# Minibinder substitutions against At1g61300

The target is the probable disease resistance protein At1g61300 from Camellia sinensis, possibly a single domain of it.

Target sequence: METLKNDKINITGICGIGGVGKTTMVKQVTVKAKKENLFDEIVMVVLGSSSTSLSNIQCQIADQLGLKLEGETLIERAACLRQRLANGKRILLALDEVSEELDLEAIGIPIQGENRGCEVVLTSEKDVICSQMGAQKKIQT

Starting binder: HETIEEILERMYFYREILMFLIDAAGANGMSPEKVEKIAKKVEKEVKEEFEKEVEEEEKKEKNN

Co-folded model of the target and the binder:
Amino acid sequence: METLKNDKINITGICGIGGVGKTTMVKQVTVKAKKENLFDEIVMVVLGSSSTSLSNIQCQIADQLGLKLEGETLIERAACLRQRLANGKRILLALDEVSEELDLEAIGIPIQGENRGCEVVLTSEKDVICSQMGAQKKIQT
Amino acid sequence: HETIEEILERMYFYREILMFLIDAAGANGMSPEKVEKIAKKVEKEVKEEFEKEVEEEEKKEKNN
């Protein structure tokens, strides 16, 4: 029998139109996941309705991980984050209110090949955003 | 003020995401025994909290 280690889903999108309180629910999920020690570290990135820079996202992640980002460029900071996020710890990364496609690899979020416990949960009002970002499991409201 | 239908929908998605994250923890090296124990605990806790919320909302509807 084939093991499931290499086939796991690592991006979950919570998407659709309507007010089921997606932000509140994601906060509740992260609190519960922390309480149950499902992940060693949990990061919640708050995205606005517009123009959140990739650099701002990098900083939010780093601040919550207690990481001092090194580098003057997006690419240098992404390498730093990638190393930190692939350090063998189980990390949950919640991206709240994604309004446009984000290049997670460019930010430094390891979503393929190096995924040793970095799980991504994102919320968006737009189903197409969840698909564009590669969500393998979508929970629609 | 949530309706009973809205409470049920919220609890459905909350449970779905939690069970997925528990499975993910197992795929990332948490022992199968610990995964099973946490899954049973969380399922029970979600059910109890959900039933309490529905019962409280049903009381409000009957009192009106």

All structures and binding effects here are computational predictions, not experimental measurements.

## Ile22 to Val, Lys41 to Ala

Binder Ile22, in the first helix, rests on target Leu38; binder Lys41, in the second, forms a salt bridge with target Glu36. With both shortened, the design ranks lower than the start. Val22 still reaches Leu38, but Ala41 and neighbouring Val42 lose Glu36. The missing bridge may matter, though neither substitution is tested alone.

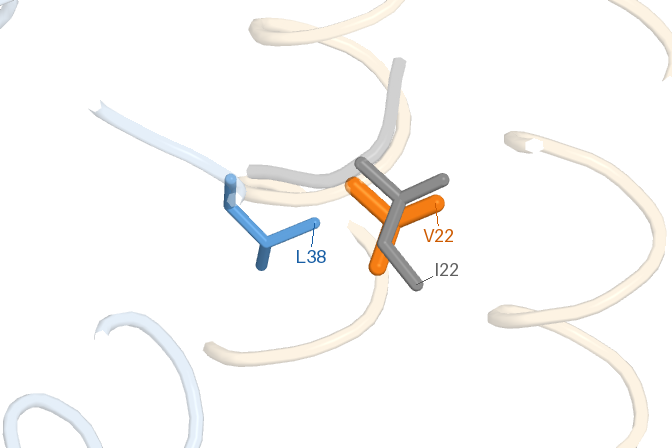
Ile22 to Val beside target Leu38, with the old side chain gray, the new one orange and target residues blue. Throughout, dashed lines are the polar contacts of just the one model drawn; the text follows the consensus of the predictions, so the two can differ.

## Tyr14 to Trp, Phe20 to Trp

In the first helix, binder Tyr14 touches target Met25, Gln28 and Val29, and binder Phe20 touches target Ile9 and Lys137. The ranking hardly moves. Trp14 keeps the same partners, while Trp20 hydrogen-bonds to target Thr12 and meets Val121, Lys137 and Ile139. Losses elsewhere, including binder Leu21's contact with target Phe39, may offset these gains.

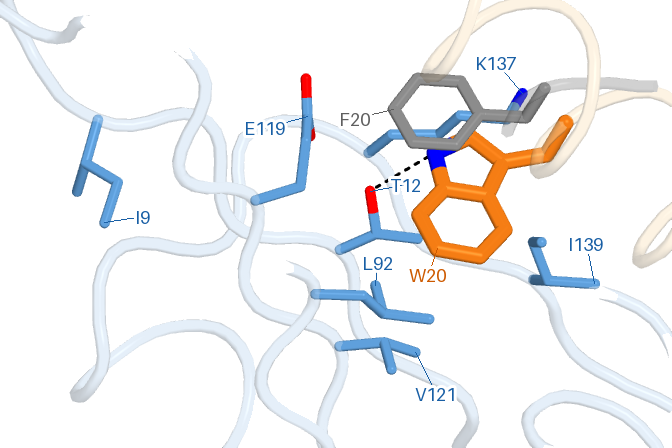
Phe20 to Trp among target Thr12, Val121, Lys137 and Ile139.

## Arg10 to Asp, Leu18 to Glu

Binder Arg10 grazes target Met25, and binder Leu18 lies against target Val29 and Lys32. The acidic replacements make the modelled interaction much weaker, leaving no reliable pose. Putting a charge against nonpolar Val29 is plausibly costly, but Asp10 could also contribute.

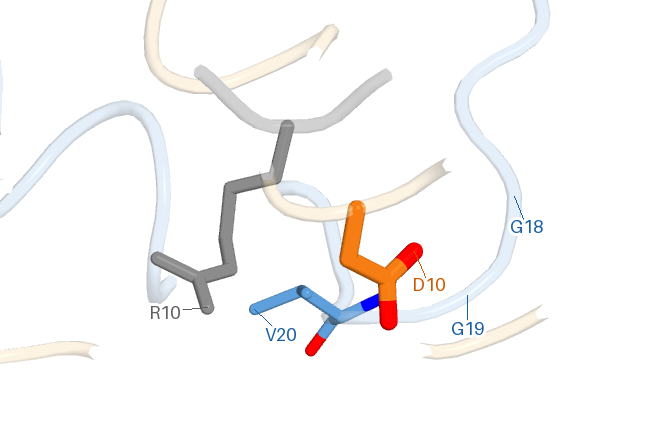
Arg10 to Asp near target Gly18, Gly19 and Val20.

## Asn28 to His, Met30 to Leu

Binder Asn28 ends the first helix against target Arg90; binder Met30, in the following loop, brushes target Asn37, Leu38 and Arg90. Predicted binding is essentially unchanged. His28 adds a hydrogen bond to target Glu119, perhaps too exposed to help, and Leu30 stays peripheral.

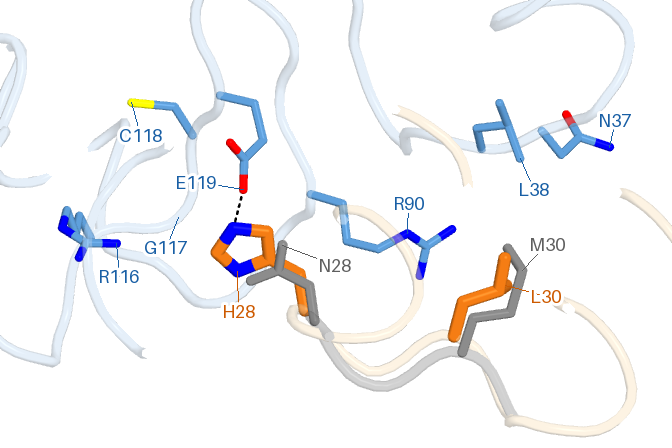
Asn28 to His and Met30 to Leu near target Leu38, Arg90 and Glu119.

## Glu16 to Gln

Binder Glu16, in the first helix, only skims target Lys137 and Ile139. The neutral version ranks about the same. Gln16 settles against Ile139, and the charge appears dispensable.

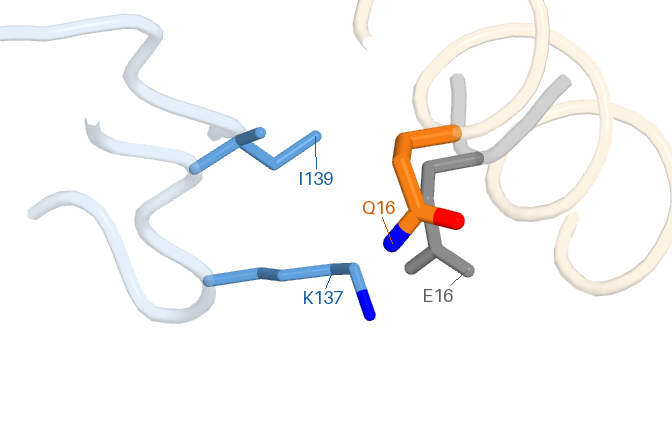
Glu16 to Gln beside target Lys137 and Ile139.

## Ile22 to Trp

Here the binder isoleucine facing target Leu38 becomes a bulky aromatic. The design is predicted to bind far more weakly. No dependable pose emerges, suggesting too little room for the indole ring.

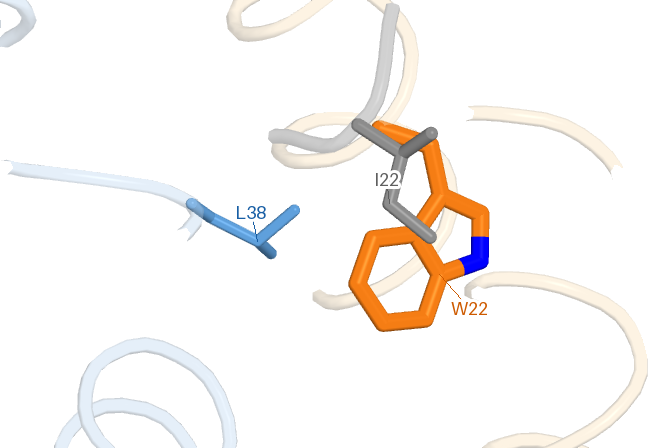
Ile22 to Trp beside target Leu38.

## Leu21 to Lys, Ala25 to Glu

Along the first helix, binder Leu21 contacts target Phe39 and Leu92, and binder Ala25 contacts target Leu38. The design ranks far lower, and its placement is uncertain. Both substitutions bring charge to a hydrophobic patch, where shedding water is probably too expensive.

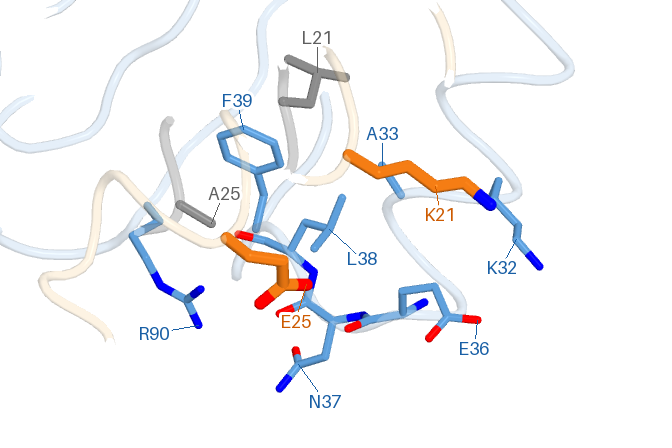
Leu21 to Lys and Ala25 to Glu, overlaid on the earlier pose, near target Leu38 and Phe39.

## Ala25 to Met, Ala27 to Glu

Binder Ala25 sits against target Leu38, whereas binder Ala27 has no consistent partner. The modelled interaction gets weaker. Met25 retains Leu38 and Glu27 grazes target Asn10, but packing is lost between binder Tyr14 and target Met25, and between binder Lys41 and target Glu36. The longer side chains may nudge the binder aside.

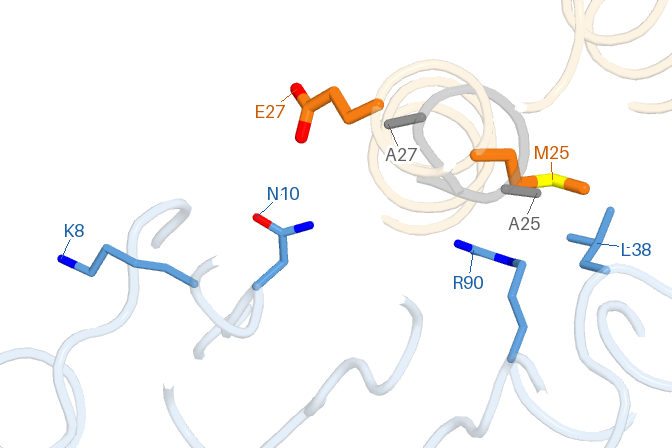
Ala25 to Met and Ala27 to Glu near target Lys8, Asn10, Leu38 and Arg90.

## Ile38 to Tyr, Glu45 to Tyr

On the second helix, binder Ile38 touches target Glu36 and Leu38, while binder Glu45 pairs with target Lys32 despite lying near the like-charged Glu36. The two tyrosines rank far lower and give no trustworthy pose. Crowding, loss of the salt bridge, or both could be responsible.

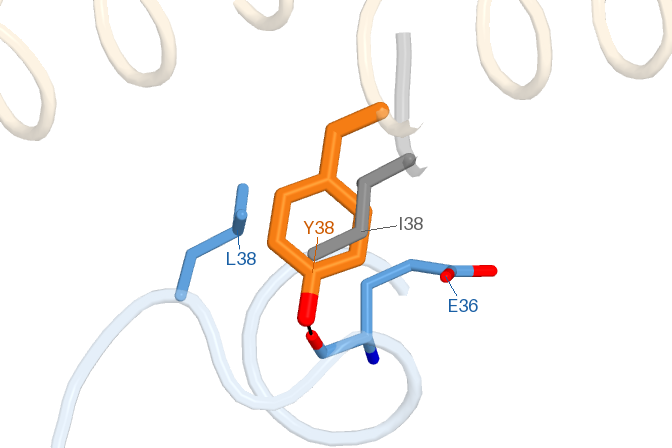
Ile38 to Tyr beside target Glu36 and Leu38.

## Phe13 to Leu

Binder Phe13, in the first helix, spans target Met25, Ile139, Gln140 and Thr141. Leucine leaves the modelled interaction about as strong. It keeps only Met25 and Thr141, so an aromatic ring seems unnecessary.

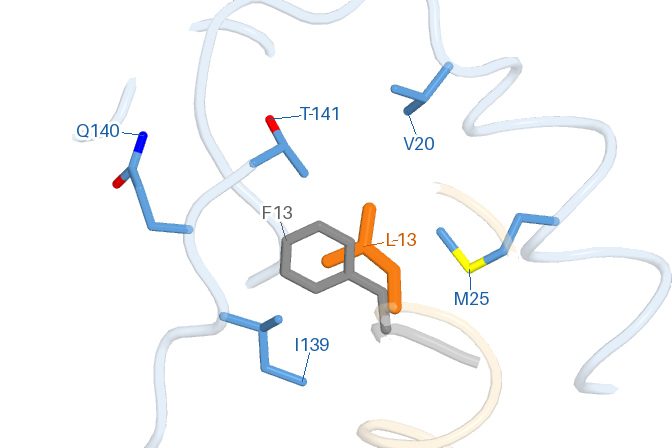
Phe13 to Leu among target Met25, Ile139, Gln140 and Thr141.

## Leu18 to Trp, Lys41 to Tyr

Binder Leu18 meets target Val29 and Lys32, and binder Lys41 bridges to target Glu36. With aromatics at both, the design is predicted to bind much more weakly and has no well-defined pose. Trp18 may overfill its site, and Tyr41 cannot supply the positive charge.

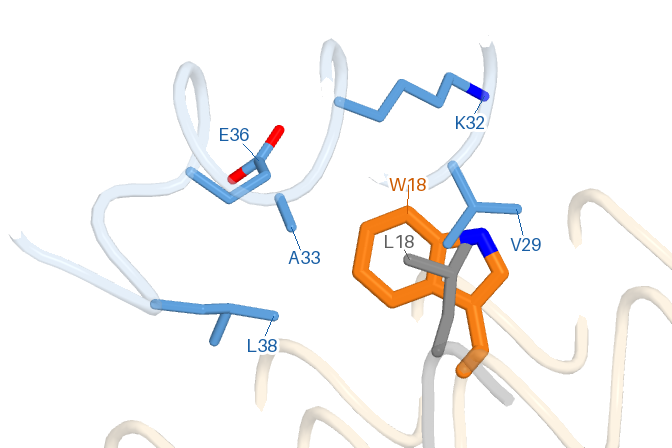
Leu18 to Trp near target Val29, Lys32 and Glu36.

## Ile17 to Ala

Binder Ile17, midway along the first helix, presses on target Ile14, Met25, Val29 and Ile139. With alanine the modelled interaction gets stronger, and this replaces the start as the best design so far. Ala17 makes only light contact, yet binder Arg10 gains target Gly21 and Thr24, and binder Phe13 gains target Ile14; binder Tyr14 loses target Met25. Removing bulk may let the helix seat better.

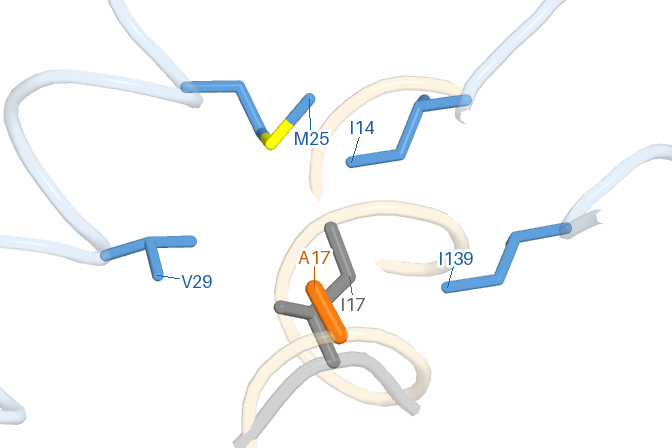
Ile17 to Ala among target Ile14, Met25, Val29 and Ile139.

## Phe13 to Met, Glu16 to Gln

In the Ala17 design, binder Phe13 touches target Ile14, Ile17, Met25 and Ile139 through Thr141, and binder Glu16 touches target Ile139. The new pair is predicted to bind more tightly, and both substitutions carry forward. Met13 holds Ile14, Met25, Ile139 and Thr141, while Gln16 keeps Ile139 and binder Phe20 gains it. Flexible methionine may fit better, but Gln16 was tested alone only before Ala17, so the credit is uncertain.

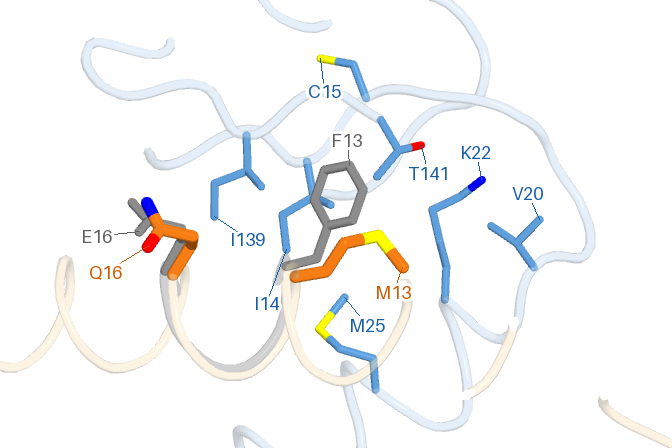
Phe13 to Met and Glu16 to Gln near target Ile14, Met25, Ile139 and Thr141.

## Tyr12 to Val, Glu45 to Gln

Binder Tyr12 now leans on target Ile139, and binder Glu45 forms its salt bridge with target Lys32. The design ranks lower than the best design so far. Val12 loses steady contact, and Gln45 trades the bridge for a hydrogen bond to Lys32. Either change could explain the drop.

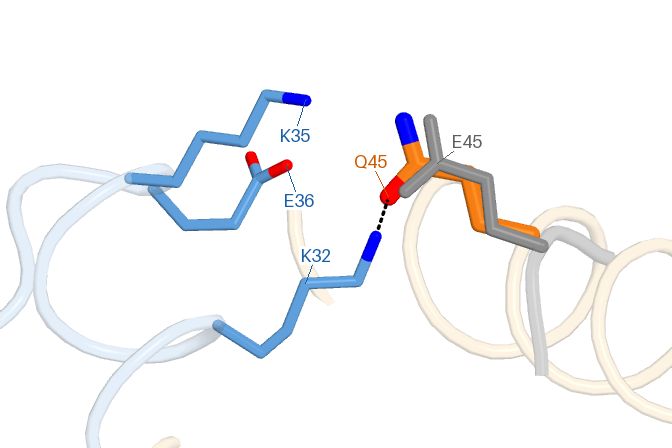
Glu45 to Gln near target Lys32, Lys35 and Glu36.

## Phe20 to His

Binder Phe20 covers target Thr12, Lys137 and Ile139. Histidine makes the modelled interaction weaker. It hydrogen-bonds to Thr12 but loses Ile139, and binder Arg10 loses target Gly21, Thr24 and Met25. This strand surface seems to prefer a larger, more hydrophobic ring.

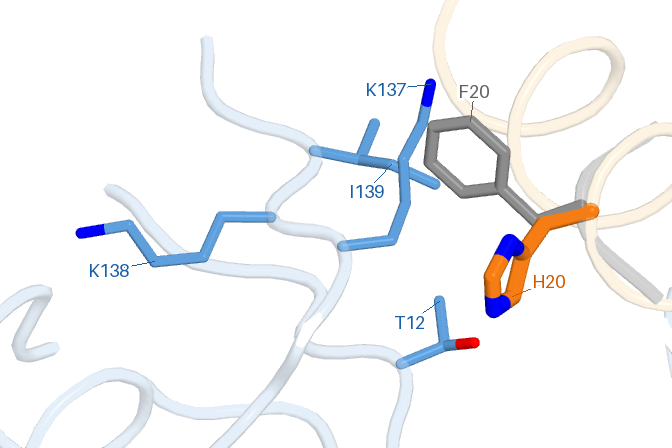
Phe20 to His beside target Thr12, Lys137 and Ile139.

## Leu8 to Gly, Ile38 to Thr

Binder Leu8, early in the first helix, has no steady target contact, and binder Ile38 at this stage touches just target Glu36. The design ranks higher, and both substitutions are kept. Gly8 stays off the target and Thr38 still meets Glu36. A polar residue might suit that acidic neighbour, but the contacts do not explain the gain.

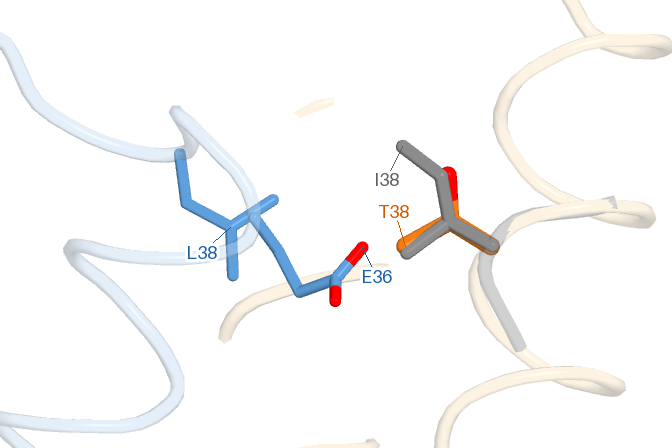
Ile38 to Thr beside target Glu36 and Leu38.

## The resulting binder

The best design overall carries Gly8, Met13, Gln16, Ala17 and Thr38. It ranks far higher than the start, with a confidently predicted interface.

Final binder: HETIEEIGERMYMYRQALMFLIDAAGANGMSPEKVEKTAKKVEKEVKEEFEKEVEEEEKKEKNN

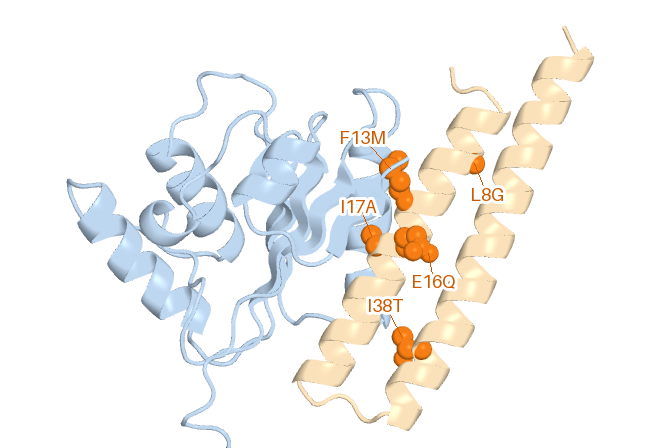
The final complex, with the target pale blue, the binder pale orange and substituted side chains as orange spheres.

## What the target favors

The predictions favor a first helix with a hydrophobic face of carefully matched sizes. Binder position 13 takes a nonpolar residue such as methionine against target Ile14 and Met25, and position 17 does better with alanine than isoleucine. Position 20 suits phenylalanine, and perhaps tryptophan, over target Thr12, Lys137 and Ile139. Binder Tyr14 and Leu18 cover target Val29 and Lys32, while binder Leu21 and Ile22 cover target Phe39, Leu92 and Leu38.

On the second helix, the favored designs keep complementary charges: binder Lys41 with target Glu36, and binder Glu45 with target Lys32, which binder Glu49 also reaches in the final model.

The predictions argue against tryptophan at binder position 22 and histidine at 20. Less certainly, since these changes came in pairs, they disfavor charge at 18, 21 or 25, extra bulk at 18, 25 or 38, and removing the salt bridges at 41 and 45.